A lone asparagine, polar amid leucines and a phenylalanine, stands out on a mostly helical surface of the nucleotide exchange factor GrpE from an unclassified Acidobacteriota bacterium. Our binder for this surface is a nanobody. Every structure and binding effect described here is computed, not measured.

The target, possibly one domain of the protein: MDLDEAYKKLAERQREVEEKLRELAALADEVATAQHQFRRVEMDKFEELNQALEAALEDYARARRRFGEALQGE

The starting nanobody: QVQLVESGGGLVQPRGSLRLSCAASGFLSSMFLVSWYRQAPGKEREMVSTISISSGKTNYSDSVKGRFTISRDNAKNTVYLHMNSLKPEDTAVYYCNAVSFRNYPWGQGTQVTVSS

Co-folded model of the target and the binder:
């Protein structure tokens, strides 16, 4: 993978991570302002988004490693 | 994995004040939501107050509105519950809980007792 391709993939994975973080923050704001007692539905939504964030972070970590390898000519 | 530790509970007279602390083992910025709950003997655990970490938006149960204030201190990785105008009905074990990346920790609880 050349350096330009590796950089573009890294940028894409970073945007995916940022999107999931924004979704989690928005859900936290909804829960904080909804004046609802603790409910299973909200916890399930947090669990789904956290799993998606974990997957996006794993993809980002792989892209970062590959970018580092491309930068060093490896 | 984030861990939470509550402190600041104790015995207090009616109309007194206490500040509870919820200290996190990681950065508060890695959390999305922190809440205080309480449980009196023989009763279900109930929400007291919630704060969204990113925006600072807060919510309170009707029973504590105007008397309790939730706040955060990112430098100390701590969320506070400032309790004023305490009543015997506020007697309970208080727990903090977080929605963080990877886990949803609960603290061990801290006892608040308001003598009549």
């Amino acid at each position: 993978m050349d350096l330009d391709e590796a950089y573009k993939k890294l940028a894409e994975r970073q945007r995916e991570v940022e999107e999931k973080l924004r979704e989690l923050a928005a859900l936290a704001d909804e829960v904080a302002t909804a004046q609802h007692q603790f409910r299973r539905v909200e916890m399930d939504k947090f669990e789904e988004l956290n799993q998606a964030l974990e997957a996006a972070l794993e993809d980002y970590a792989r892209a970062r490693r590959r970018f580092g390898e491309a930068l060093q000519g490896e | 994995q984030v861990q939470l530790v509550e402190s600041g509970g104790g015995l207090v007279q009616p109309r007194g004040s206490l500040r509870l602390s919820c200290a996190a083992s990681g950065f508060l910025s890695s959390m999305f939501l922190v809440s205080w709950y309480r449980q009196a003997p023989g009763k279900e655990r109930e929400m007291v107050s919630t704060i969204s970490i990113s925006s600072g938006k807060t919510n309170y149960s009707d029973s504590v509105k105007g008397r309790f204030t939730i706040s955060r201190d990112n430098a100390k990785n701590t969320v506070y519950l400032h309790m004023n105008s305490l009543k015997p009905e506020d007697t309970a074990v208080y727990y903090c809980n977080a929605v963080s990346f990877r886990n949803y920790p609960w603290g061990q609880g801290t006892q608040v007792t308001v003598s009549s």

Numbering runs sequentially along each chain, without an antibody scheme. Edits are always in the nanobody, whose binding loops are CDR1, CDR2 and CDR3. Each candidate is made from and compared with the parent sequence, the best design so far.

What does L33F+F101L, a swap of side chains between CDR1 and CDR3, do?

Prediction: binding is greatly reduced. In the parent sequence, L33 rests on the target's A28, V31 and F46, while F101 covers its L53, E54 and L57. The candidate has no reliable pose, so we can only infer crowding at 33, lost coverage at 101, or both.

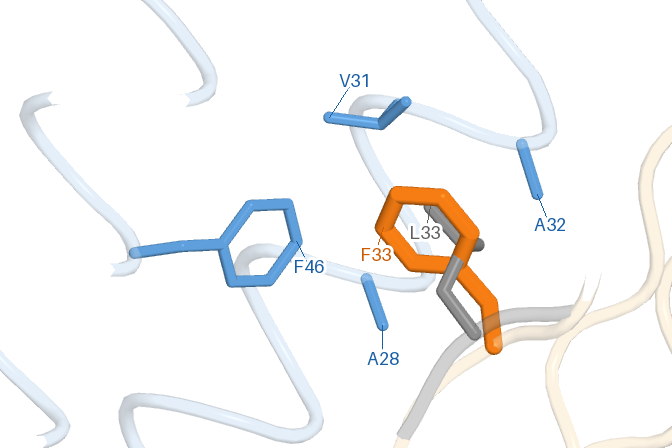
L33F laid onto the parent's pose near target A28, V31 and F46, with the old side chain gray, the new one orange and target residues blue. In every panel, a dashed line is a polar contact in that particular model; the text counts only contacts that most of the models share.

How does F32M+Y104F fare?

Prediction: it binds much worse, with no dependable placement. The parent's F32 lies against target L21 and L24. Its Y104 meets target M43 and E47 and hydrogen-bonds to N50, the lone asparagine. Methionine gives up a rigid ring and phenylalanine a hydroxyl, but their effects cannot be separated.

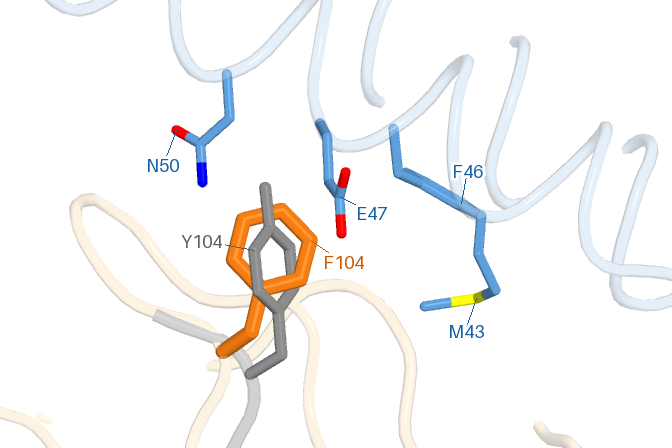
Y104F beside target M43, F46, E47 and N50.

What about L33I+N59F?

Prediction: binding is reduced, and the pose is uncertain. Isoleucine branches closer to the backbone than leucine and may fit target A28, V31 and F46 less well. In CDR2, a bulky ring replaces N59, which sits against target A32.

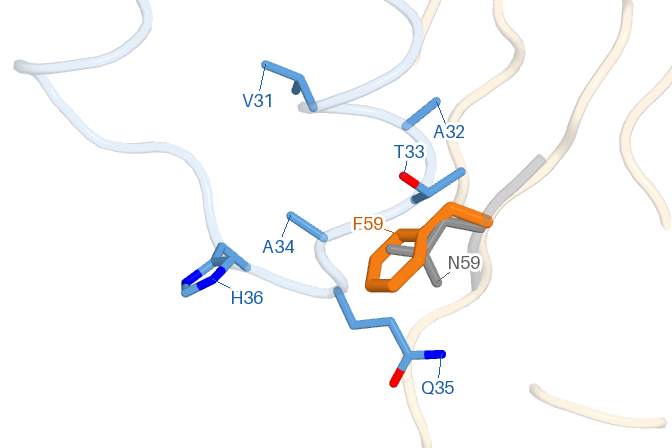
N59F laid onto the parent's pose near target A32, T33 and Q35.

How does CDR2 respond to T50S+S52D?

Prediction: binding falls sharply, and no convincing complex forms. T50 contacts target A32, while S52 nestles against target A28 and D29 and hydrogen-bonds to the latter. An aspartate at 52 would probably repel D29, and serine at 50 offers less packing surface.

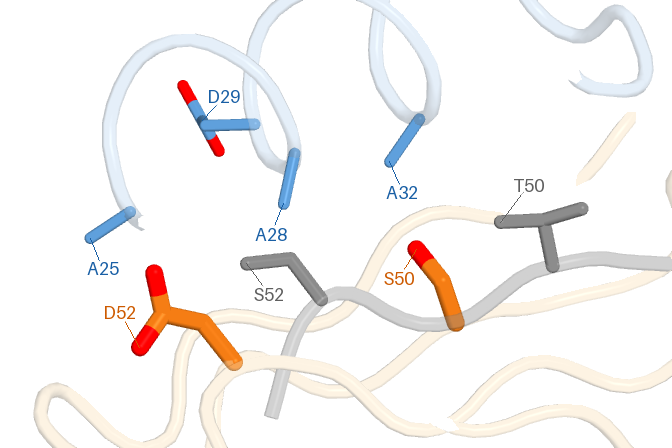
T50S+S52D near target A28, D29 and A32.

What follows from F32V+L33M, both in CDR1?

Prediction: the candidate binds far worse and cannot be placed with confidence. Valine may be too short to replace the ring against target L21 and L24. Methionine keeps a hydrophobic chain for target A28, V31 and F46, but a more flexible one.

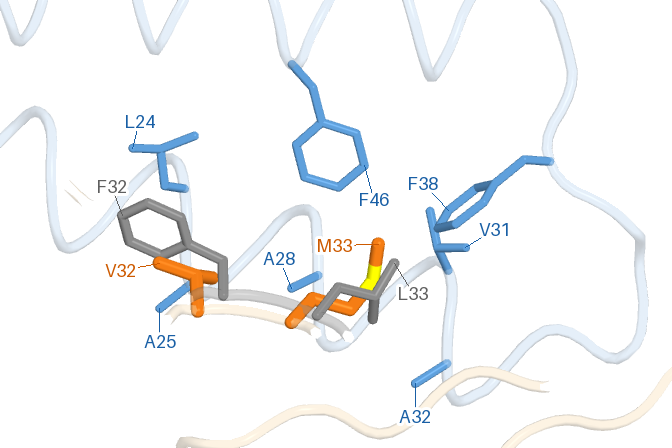
F32V+L33M near target L24, A28, V31 and F46.

Where does S55A+Y104L take us?

Prediction: to greatly reduced binding, without a trustworthy pose. The parent's S55 hydrogen-bonds to target D29, and its Y104 to target N50. Neither new side chain can make such a bond, though that does not establish that either bond is essential.

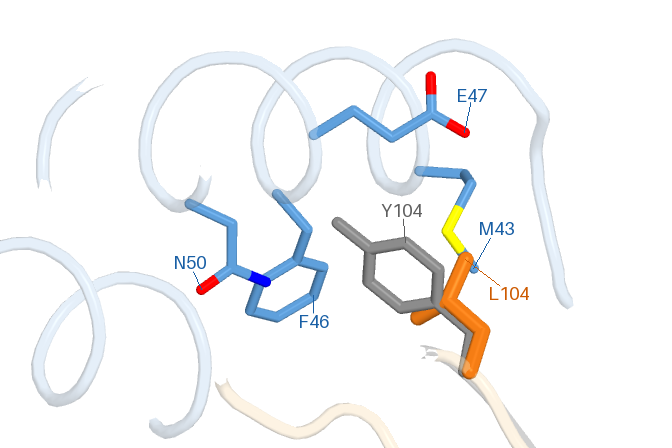
Y104L laid onto the parent's pose near target M43, E47 and N50.

What is the effect of F32L+S55R?

Prediction: binding is much weaker, and the docking is unresolved. Leucine offers target L21 and L24 less surface than phenylalanine does. Arginine could in principle pair with target D29, but it is far larger than the serine bonded there and may not fit.

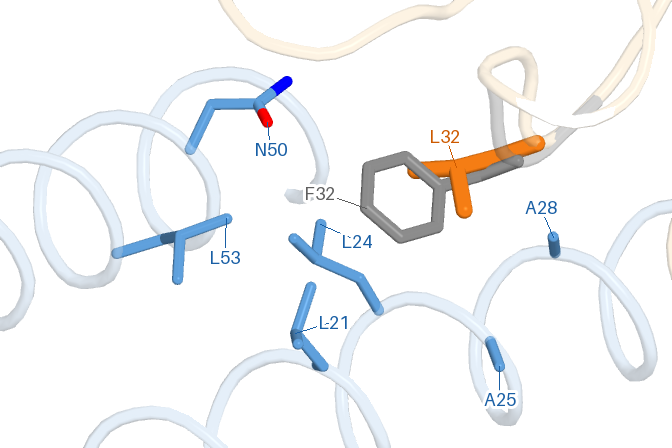
F32L near target L21, L24 and N50.

How does the CDR2 pair S52Y+T58N do?

Prediction: it binds far worse, with no settled pose. T58 only grazes target A32, whereas S52 fits closely against target A28 and D29. Crowding by the tyrosine ring is therefore the likelier cause, though it is not tested alone.

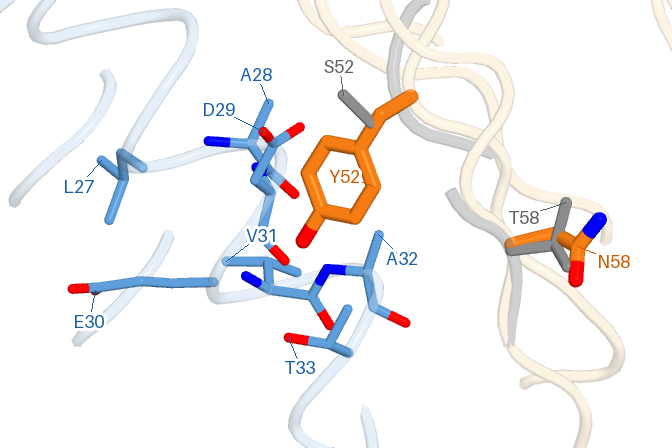
S52Y+T58N laid onto the parent's pose near target A28, D29 and A32.

What happens with F32Y+S54K?

Prediction: binding is improved. Y32 keeps the contact with target L24, leaves L21, and now meets F46 and N50, hydrogen-bonding to the latter. Tyrosine plausibly suits this spot because it offers a ring to the hydrophobic residues and a hydroxyl to the asparagine.

S54 brushed target A25 and D29, and K54 brushes only A25. Elsewhere, the nanobody's K57 gains a salt bridge to target D29, and its V99 reaches target F38. Credit belongs to the pair, and both edits enter the parent sequence.

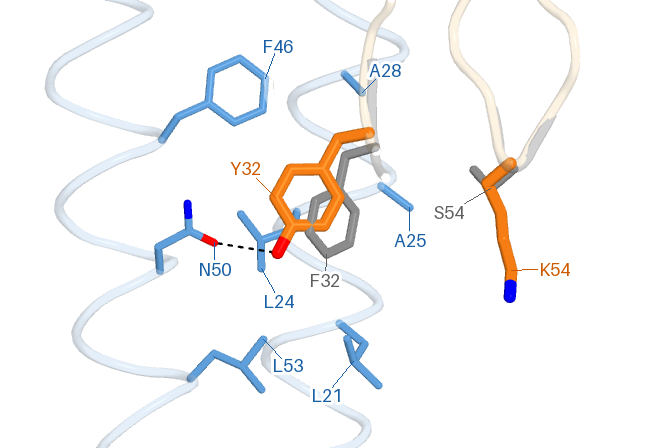
F32Y+S54K near target L24, A25, F46 and N50.

What comes of Y32R+T58I?

Prediction: binding drops steeply, leaving no credible pose. Arginine can donate hydrogen bonds, but it brings a charge where Y32 lays a ring against target L24 and F46. That seems more consequential than changing T58, at the fringe of target A32.

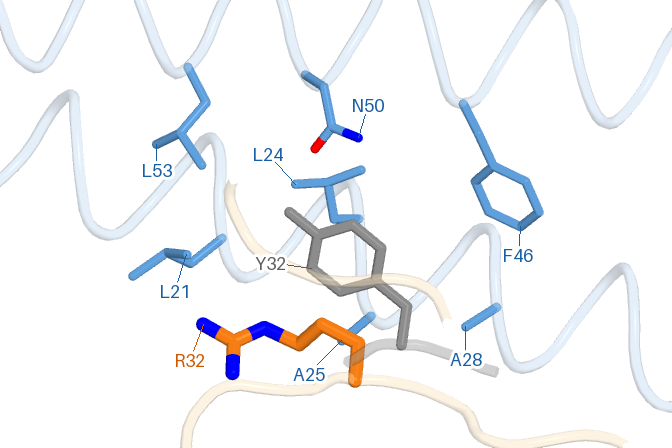
Y32R near target L24, F46 and N50.

How does K54S+F101V compare?

Prediction: it binds much worse, and its position is uncertain. Serine restores the starting residue at 54, where lysine only skims target A25. F101 now spans target N50, L53, E54 and L57, a stretch of helix that valine is probably too small to cover.

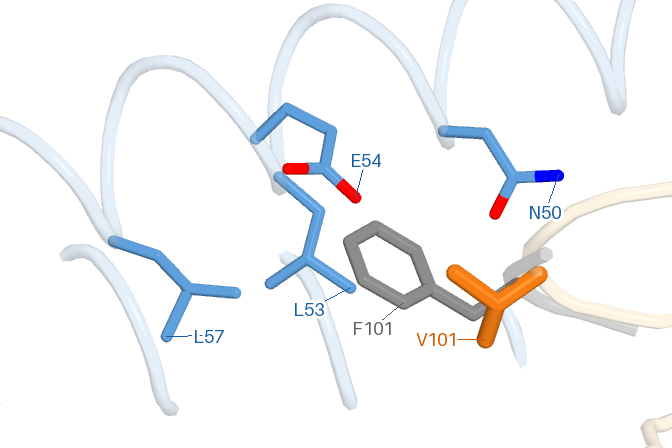
F101V near target N50, L53, E54 and L57.

What do two threonines, K54T+N59T, bring?

Prediction: binding is reduced. T54 sits more firmly on target A25 than lysine did, and T59 keeps the contact with target A32. The nanobody's F101 gains a backbone hydrogen bond to target N50, while its S52 loses its packing against target A28. These mixed changes do not clearly explain the outcome.

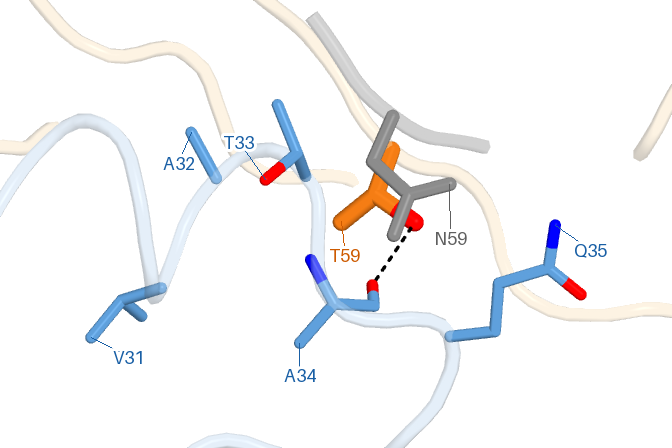
N59T near target V31, A32 and T33.

What does K57A+N59E do in CDR2?

Prediction: binding is greatly reduced, with no reliable docking. K57 lies along target D29 and T33 and forms a salt bridge with D29, which alanine cannot do. Glutamate replaces N59 beside target A32, so both edits make the loop more negative near an acidic residue, a plausible liability.

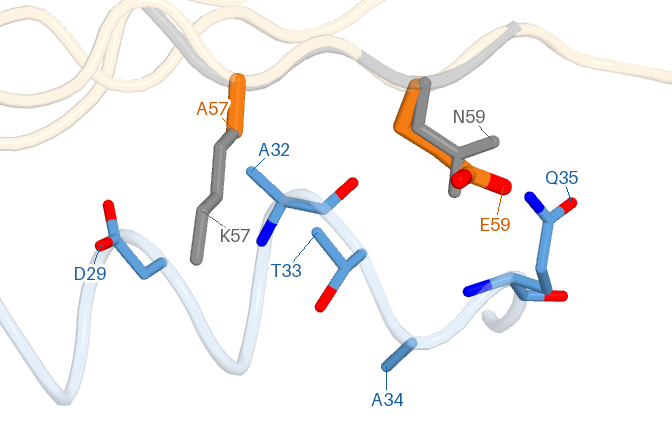
K57A+N59E laid onto the parent's pose near target D29, A32 and T33.

And L33Y+S100R?

Prediction: this candidate binds far worse and finds no clear pose. L33 now sits against target A28, V31 and A32, where tyrosine may be too bulky. S100 bonds to target N50 through a backbone hydrogen bond, which arginine could keep only if its long side chain leaves CDR3 undisturbed.

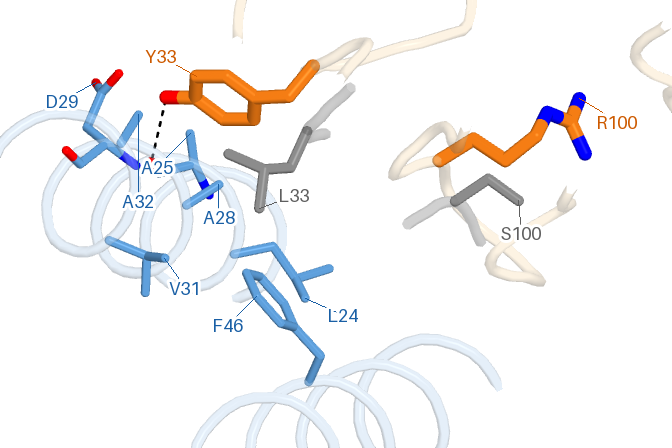
L33Y+S100R near target A28, V31, A32 and F46.

How does L33F+K54R turn out?

Prediction: binding is much reduced, and the pose is doubtful. Arginine preserves the charge at 54, which has only slight contact with target A25. Suspicion falls more on the ring at 33, facing target A28, V31 and A32, since every candidate that replaces this leucine has lost ground.

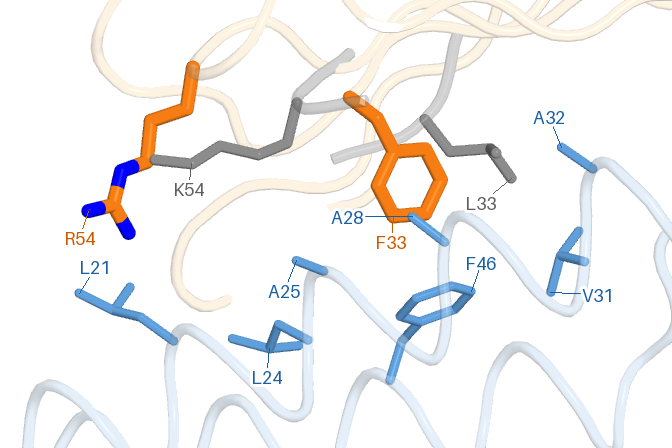
L33F+K54R near target A25, A28, V31 and A32.

What should we expect of K57R+N59D?

Prediction: far worse binding, with no well-defined complex. Arginine retains the charge that K57 offers target D29 but changes its shape. Aspartate adds a negative charge beside target A32. Even edits that look conservative can evidently be costly together.

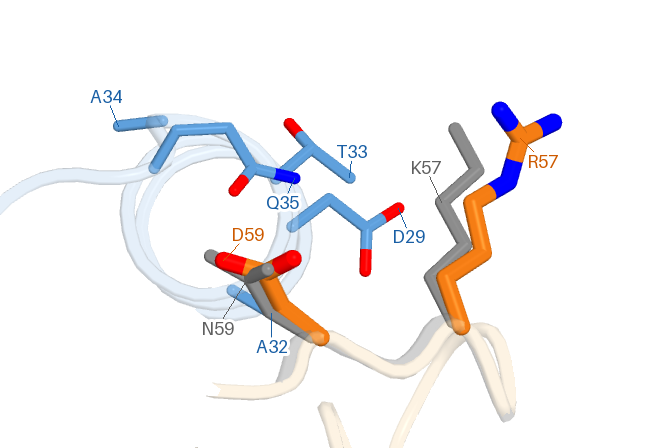
K57R+N59D laid onto the parent's pose near target D29, A32 and T33.

What does S30L+S55G change?

Prediction: the candidate binds better. S30 in CDR1 has no lasting target contact, and L30 lightly touches target L21. G55 gives up serine's hydrogen bond to target D29 and only brushes it. In CDR3, R102 gains a salt bridge to target E54, while K57 loses its bridge to target D29 and V99 its contact with target F38.

Glycine may allow a CDR2 backbone shape that alanine and arginine do not, but the contacts leave the cause open. Both edits join the parent sequence.

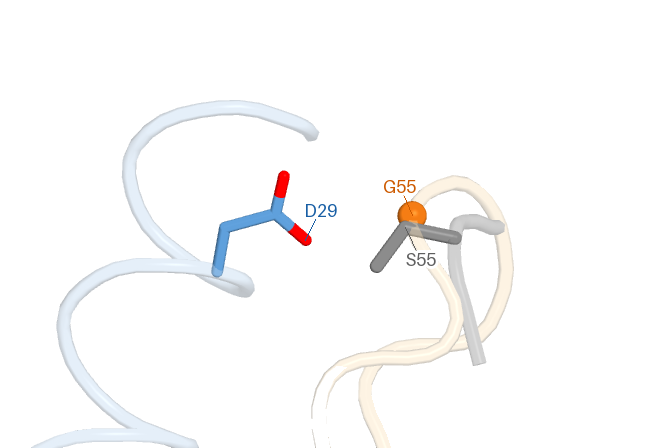
S55G beside target D29.

How about M31F+F101L?

Prediction: binding is greatly reduced. Neither residue at 31 holds a steady contact with the target. L101 keeps only target L53, where F101 also reaches N50, E54 and L57. The nanobody's Y32 also loses target F46 and N50, hydrogen bond included. The ring at 101 may help seat the wider interface, although F31 could be distorting CDR1.

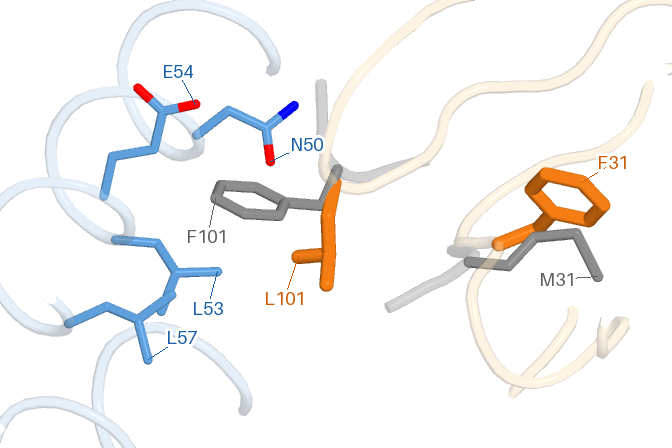
M31F+F101L near target N50, L53, E54 and L57.

What results from T58D+Y104K?

Prediction: binding is essentially unchanged, and the parent sequence stays. D58 grazes target A32 as threonine does. Y104, no longer bonded to target N50 in this parent, rests on target M43 and E47, while K104 only skims M43. That packing seems dispensable here, so the earlier losses involving 104 may reflect their partner edits or the different parent.

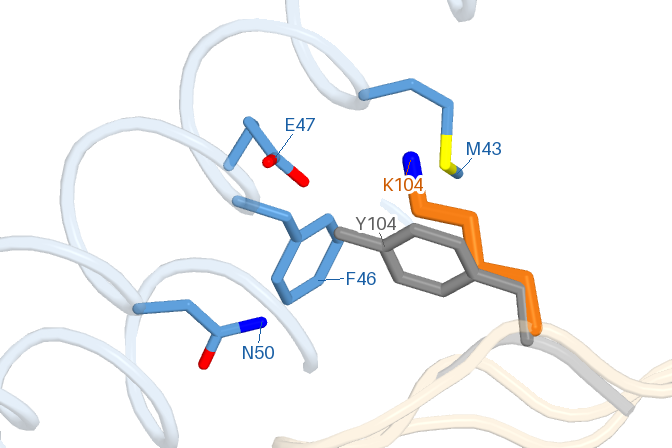
Y104K near target M43, F46, E47 and N50.

The best design carries S30L+F32Y+S54K+S55G. It is predicted to bind far better than the start, with moderate confidence in the modelled interface.

Its sequence: QVQLVESGGGLVQPRGSLRLSCAASGFLSLMYLVSWYRQAPGKEREMVSTISIKGGKTNYSDSVKGRFTISRDNAKNTVYLHMNSLKPEDTAVYYCNAVSFRNYPWGQGTQVTVSS

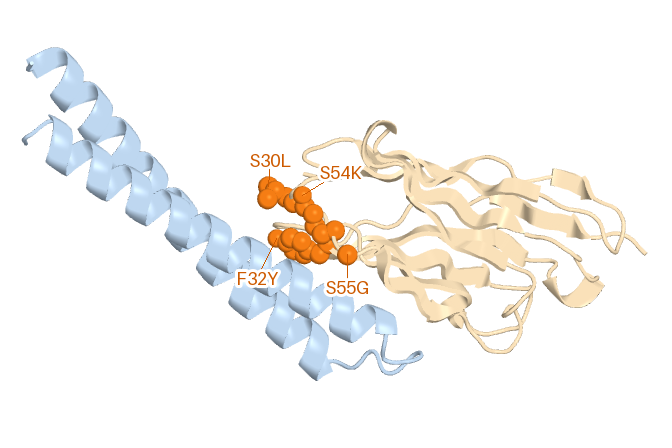
The final complex, with the target pale blue, the nanobody pale orange and side chains that differ from the start as orange spheres.

What does this target want from a binder? The predictions favor aromatic rings around the target's N50: tyrosine at 32, which hydrogen-bonds to it and lies against target L24 and F46, and phenylalanine at 101, which extends along target L53, E54 and L57. In support, S100 makes a backbone hydrogen bond to target N50, V99 meets target F46, and R102 pairs with target E54. Leucine is favored at 33, finally against target A28, V31 and F38.

In CDR2, the predictions favor small side chains close to the helix: T50 at target A32, S52 bonded to target D29, and glycine at 55. Lysines at 54 and 57 lie against target A25 and D29, respectively. Leucine at 30 belongs to a favored pair, while 58 and 104 appear to have some latitude.

The predictions argue against non-aromatic residues at 32 or 101, rings at 33, bulk or negative charge at 52, and acids at 59 combined with changes to K57. Because every edit comes with a partner, each of these single-position preferences remains an inference.